Mutations in a minibinder against a Schistosomatidae fatty-acid binding domain protein

The target is a lipocalin/cytosolic fatty-acid binding domain-containing protein from Schistosomatidae.

Target sequence: MAELVGTWKFVESSNMDELFSELGAPKDVFHASLEYKPTLVISLGDNELHMKMITNTIETEQSYELGKEVEELTLDGRIVLAYVTVESDKKLVHIQRHGFSKTVITREVYDDILITTIKNQNQTATIKYQRV

Starting binder sequence: QTIPEAKAEMYRLLDELRPEIKGMSLGELQKVLEEMPKYKRLDELYEEAGKSKDPKAPALKAKIAIRAVIILFEAAGKIKKLGEQQ

Co-folded model of the target and the binder:
């Protein structure tokens, strides 16, 4: 069982504006979601990762078959090809491809803290969550 | 156009666009969405709100961005609403 599984409450983020600028994506959705301290729910099924994002008004969800490309709609409105692998009980790698752009998302657990790192070209952003 | 008028137009466009994209896969949406007149008009409202000096414009700008993304999640069948319709 992966230590990634659980409910994670937003704590803080850094460099997200610069990341959205590099992606050519609107930052408004992310900023609006911060007002409500969004909750990320991670669960694992049979070779699938399930992720939910919960705000005070909506709940979105996406499933990823591990080790295979799937279509993903991002919260900033991009339609990407996603590829997710679980590296250990504490770490996953989530690659998103959109045209020639490649974004690498790493999610790693340190005790009750989840650090999400998002890298595209020259920008790296982080989001910190705490286990609920 | 006033902020209240733009907001009303946003809701009308969303209501009209929703059935036009219902049941489309993400691949289909990726091919057509940017050329759909009602989606292009939503983008125009978003940009106009970003240029407005009205103190209520930033809120409208954010709402347009959020609601446009939500109707895509609805079309793809990937959303559960917790309260009022977005």
């Amino acid at each position: 069982m992966a230590e990634l599984v659980g409910t994670w409450k937003f704590v803080e983020s850094s460099n997200m504006d610069e990341l959205f600028s590099e992606l050519g994506a609107p930052k408004d959705v992310f900023h609006a979601s911060l007002e409500y301290k969004p909750t990320l729910v991670i669960s694992l099924g049979d070779n699938e990762l399930h992720m939910k994002m919960i705000t005070n008004t909506i709940e979105t969800e996406q499933s990823y078959e591990l080790g295979k490309e799937v279509e993903e709609l991002t919260l900033d409105g991009r339609i990407v090809l996603a590829y997710v692998t679980v590296e250990s009980d504490k770490k996953l790698v989530h690659i998103q491809r959109h045209g020639f752009s490649k974004t690498v998302i790493t999610r790693e657990v340190y005790d009750d803290i989840l650090i999400t790192t998002i890298k595209n070209q020259n920008q790296t952003a982080t989001i910190k969550y705490q286990r609920v | 156009q006033t902020i209240p008028e733009a907001k009303a137009e946003m809701y009308r466009l969303l209501d009209e666009l929703r059935p036009e994209i219902k049941g489309m896969s993400l691949g289909e949406l990726q091919k057509v969405l940017e050329e759909m007149p009602k989606y292009k008009r939503l983008d125009e409202l978003y940009e106009e709100a970003g240029k407005s000096k009205d103190p209520k414009a930033p809120a409208l700008k954010a709402k347009i961005a959020i609601r446009a993304v939500i109707i895509l999640f609805e079309a793809a069948g990937k959303i559960k609403k917790l309260g009022e319709q977005q």

All structures and binding outcomes described here are computed rather than measured.

1. The complex formed with the binder bearing L82→I is predicted to be about as tight as the starting one. The binder's L82, in a loop, rests against target T57, I58 and E59 and makes a backbone hydrogen bond with T57. Isoleucine loses that bond and the E59 contact but still lies against T57 and I58, which may be enough. The starting sequence remains the working design.

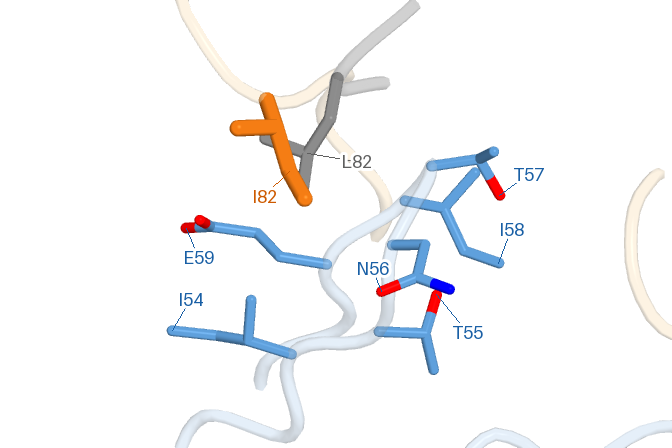
L82→I near target T57, I58 and E59, with the old side chain in gray, the new one in orange and target residues in blue. The close-ups each come from a single predicted structure, whose polar contacts are dashed; the text goes by what most predictions agree on, which may be fewer bonds.

2. With I66→L introduced, predicted affinity holds steady. I66, on binder helix 4, sits against V29 and A32 of a target helix. Leucine only grazes them, and binder Q30 loses its hydrogen bond to the backbone of target I79. A close fit here seems dispensable, though the working design keeps isoleucine.

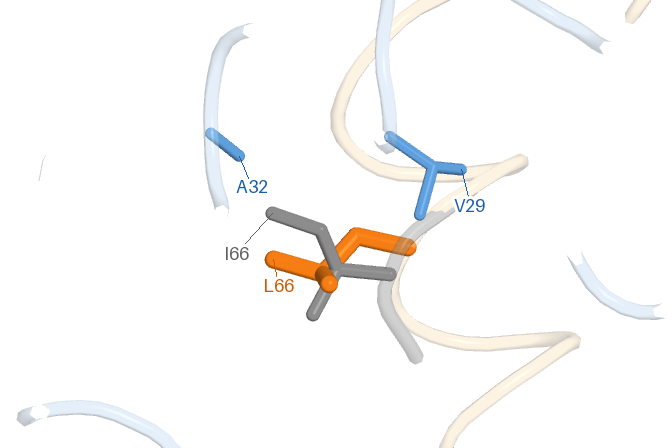
I66→L beside target V29 and A32.

3. Next is K81→F, and the predicted call is enhanced binding. Lysine, on the binder's strand, hardly reaches target T57, whereas phenylalanine settles against target I58. Covering that hydrophobic side chain with an aromatic ring plausibly supplies the gain. K81→F joins the working design.

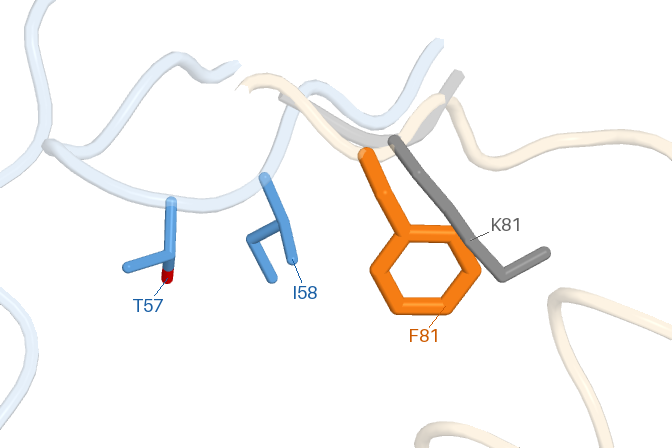
K81→F with target T57 and I58.

4. Predicted affinity for the V69→Y candidate goes down sharply. Valine on binder helix 4 fits against target G77, which has no side chain and so allows a close approach. Tyrosine is probably too large for this space, but the candidate yields no reliable bound structure in which to check.

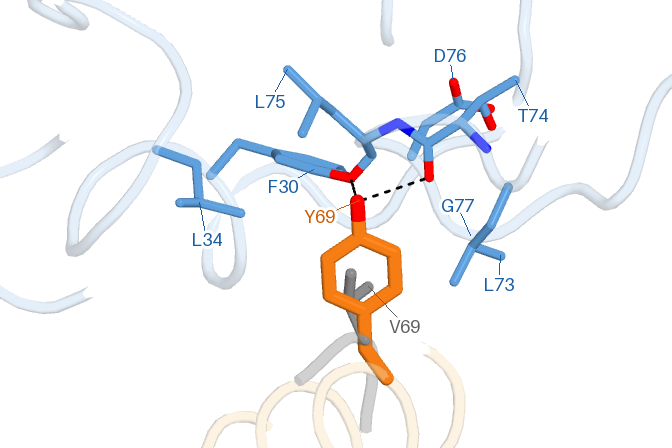
V69→Y near target F30, L34 and the stretch from L73 to G77.

5. For the F73→V candidate, we'd expect much weaker binding than the working design's. The binder's F73, on helix 4, spreads its ring across target T60, L73, T74 and L75. With valine, the binder cannot be placed on the target with confidence. Being hydrophobic is apparently not enough without the reach to span this patch.

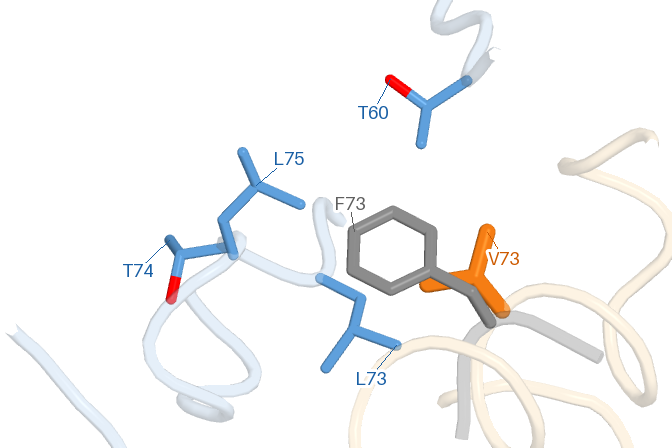
F73→V among target T60, L73, T74 and L75.

6. The binder bearing Q85→F is predicted to form a tighter complex than the working design. Glutamine, in the binder's terminal loop, has no lasting contact with the target, while phenylalanine brushes target T57 and I58. Extra nonpolar cover may help, although so light a contact is a thin explanation. Q85→F is carried forward.

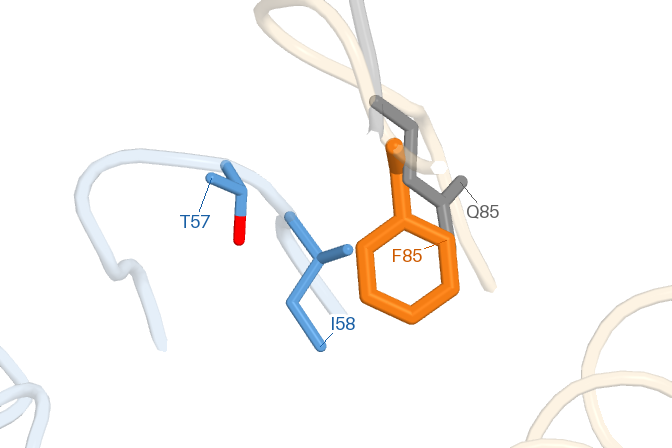
Q85→F beside target T57 and I58.

7. With Q30→W introduced, predicted affinity falls steeply. Glutamine on binder helix 2 touches target I79 and hydrogen-bonds to its backbone. Tryptophan gives up the bond and lies against target I79 and H98, while binder F85 closes onto target I58. The bulky ring may fit poorly despite these added contacts. The lost bond alone is an unlikely cause, since candidate 2 loses it without penalty.

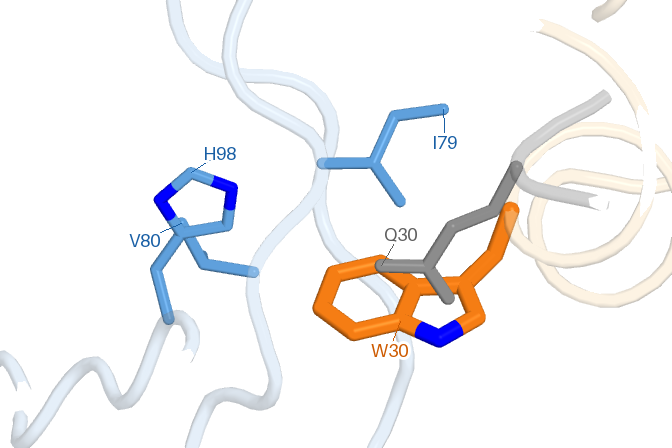
Q30→W with target I79, V80 and H98.

8. For K78→S, the predicted call is greatly reduced binding. Both residues at this binder loop position make the same backbone hydrogen bond with target E61, and binder I66 even gains a contact with target S33. The contacts do not explain the drop. One possibility is that lysine offers longer-range attraction to acidic target residues such as E61.

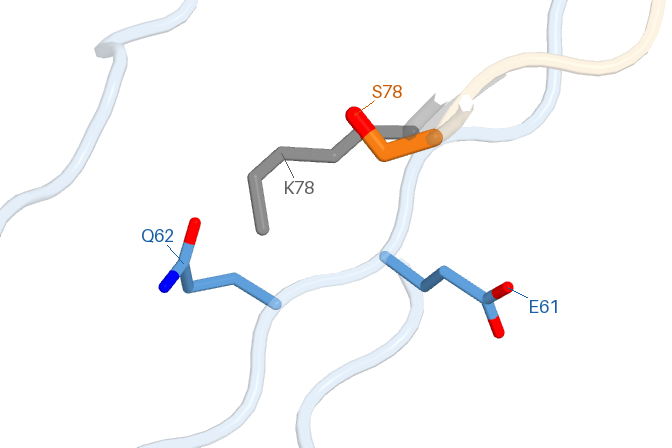
K78→S near target E61 and Q62.

9. Predicted affinity for the G27→R candidate stays about the same. Glycine on binder helix 2 hydrogen-bonds through its backbone to target E71. Arginine forms a salt bridge with that glutamate instead, and binder F85 settles onto target I58. Trading one polar interaction for another seems to bring no net benefit, and G27 stays.

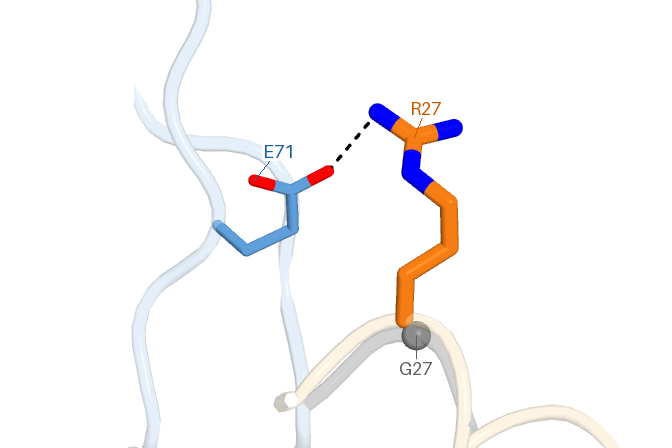
G27→R beside target E71.

10. For the I79→W candidate, we'd expect far weaker binding than the working design's. The binder's I79, on its strand, nestles against I58 and T60 of a target strand. No dependable bound arrangement emerges with tryptophan. Its large ring may crowd the site and disturb the backbone pairing on either side.

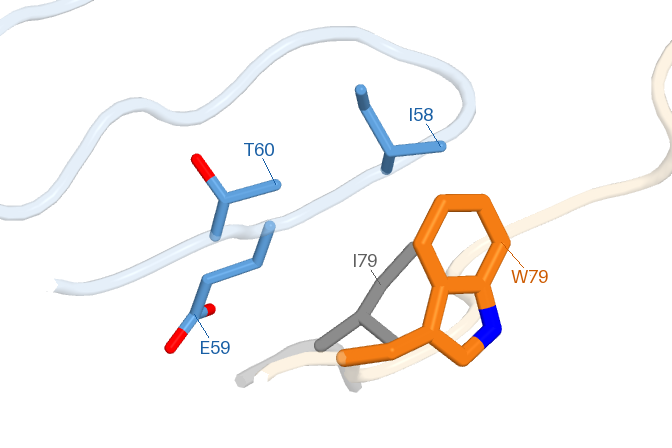
Binder I79→W with target I58, E59 and T60.

11. The complex with the binder bearing F81→E is predicted to be much looser. Phenylalanine's packing against target I58 gives way to glancing contact with T57 and I58, and binder V69 loses contact with target V29. A charged carboxylate is a poor partner for isoleucine. Together with candidate 3, this suggests that position 81 favors a hydrophobic group over either charge.

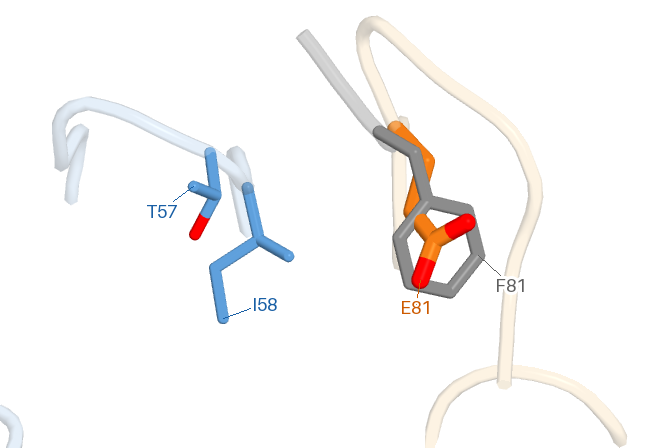
F81→E near target T57 and I58.

12. With F85→A introduced, predicted affinity falls. Phenylalanine touches target T57 and I58 only lightly, but alanine makes no persistent contact at all. Since glutamine also fares worse than phenylalanine, the benefit in candidate 6 probably comes from adding the ring and not from removing the amide.

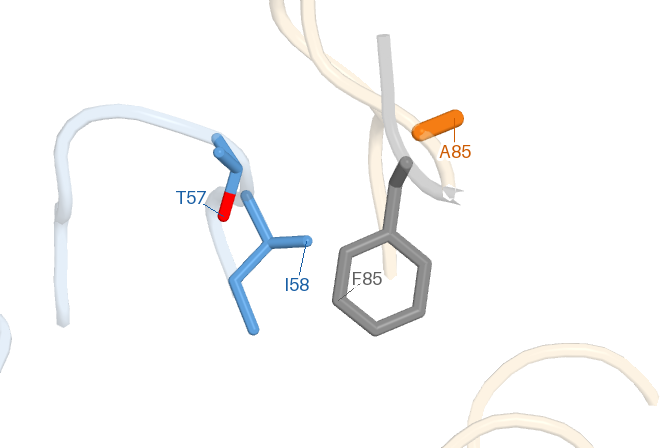
F85→A with target T57 and I58.

13. Turning to L29→Q, the predicted call is reduced binding. On binder helix 2, both residues merely skim target I79. Elsewhere, binder F85 gains packing against target I58, while binder V69 loses it against target V29. These shifts give no clear explanation, though leucine may support the binder's own fold better than a polar residue does.

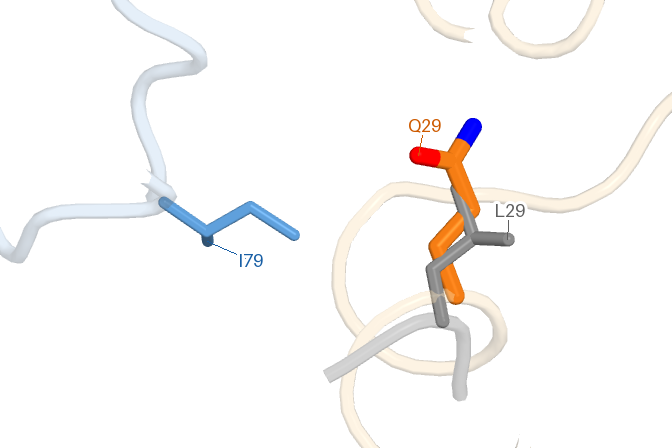
L29→Q beside target I79.

14. Predicted affinity for the L33→K candidate goes up markedly. Leucine on binder helix 2 has no stable target contact, whereas lysine hydrogen-bonds to the backbone of target G77. Its long side chain and terminal amine suit an exposed loop carbonyl, which may explain the gain. Binder F85 also gains packing against target I58. Meanwhile, binder L26 loses contact with target I79, and binder G27 and Q30 lose their hydrogen bonds to target E71 and I79 respectively, suggesting that the helix shifts. L33→K enters the working design.

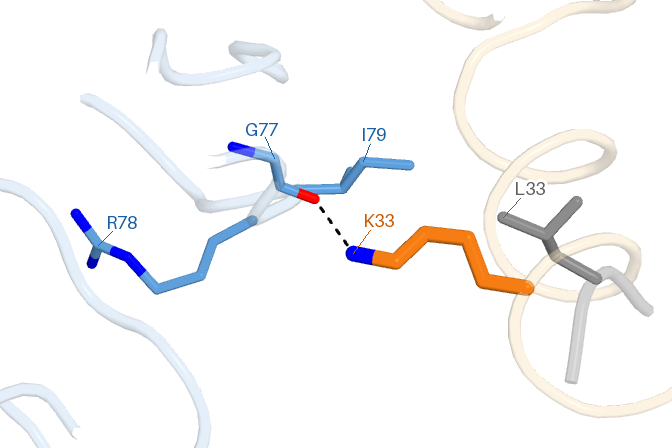
L33→K with target G77, R78 and I79.

15. For the K61→D candidate, we'd expect much weaker binding than the working design's. Lysine on binder helix 4 forms a salt bridge with target D28, which aspartate scarcely touches. Binder Y46 also loses its hydrogen bond to D28. Repulsion between like charges probably undoes both interactions, and new packing of binder Q30 against target I79 and binder F85 against target T57 does not compensate.

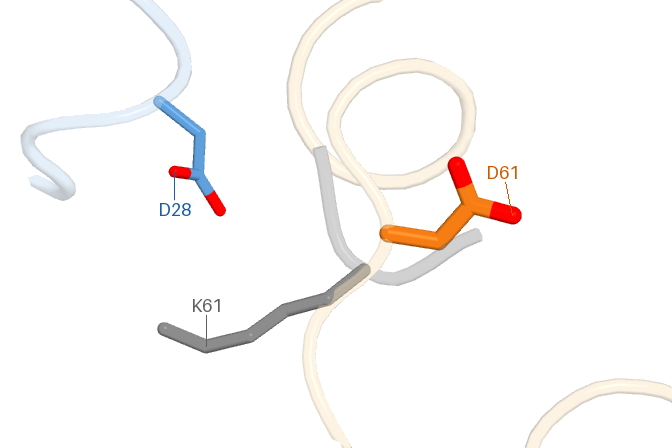
K61→D beside target D28.

16. The complex with the binder bearing L82→K is predicted to be about as tight as with the working design. Lysine keeps the backbone hydrogen bond with target T57 and the packing against T57 and I58. It loses the target E59 contact and adds a hydrogen bond to the backbone of target T55. Like candidate 1, this suggests a tolerant position, and leucine stays.

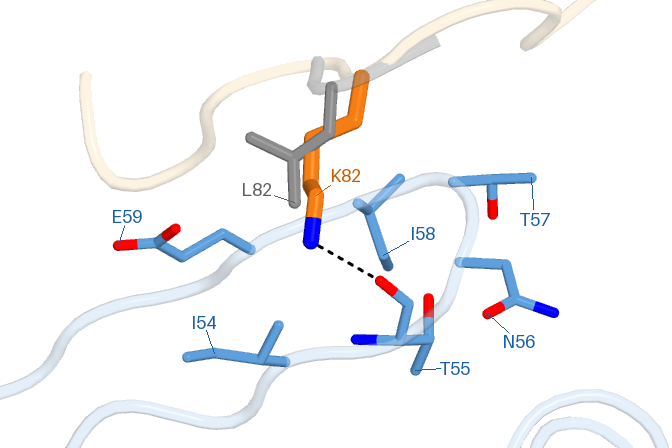
L82→K along the target stretch from I54 to E59.

The best design overall is candidate 14, which carries L33→K/K81→F/Q85→F. It is predicted to bind far better than the start, and its interface is modelled with confidence.

Final binder sequence: QTIPEAKAEMYRLLDELRPEIKGMSLGELQKVKEEMPKYKRLDELYEEAGKSKDPKAPALKAKIAIRAVIILFEAAGKIKFLGEFQ

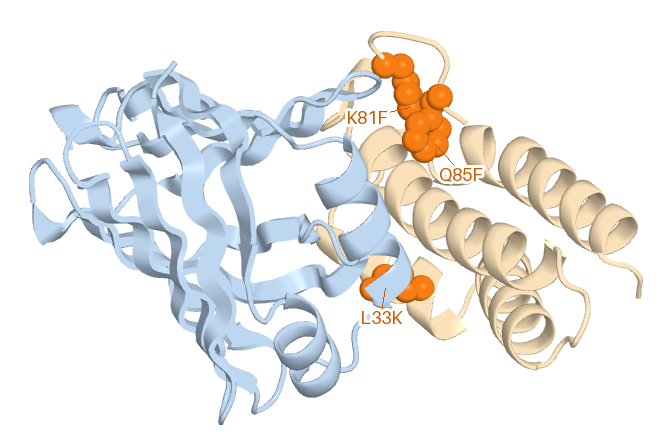
The whole final complex, with the target in pale blue, the binder in pale orange and side chains that differ from the start as orange spheres.

The predictions favor a binder that pairs its backbone at positions 78, 80 and 82 with target E61, E59 and T57, and covers target I58 with hydrophobic side chains: isoleucine at 79 and phenylalanine at 81 and 85. On binder helix 4, they favor a compact valine at 69 against target G77 and a broad aromatic ring at 73 across target T60 and L73 to L75. Lysine is preferred at three binder positions: 33 to reach the backbone of target G77, 61 to engage target D28 alongside binder Y46, and 78 for reasons the contacts leave open.

Binder positions 27, 66 and 82 tolerate the mutations tried. The predictions argue against bulky rings at binder positions 30, 69 and 79, small side chains at 73 and 85, acidic residues at 61 and 81, serine at 78 and glutamine at 29.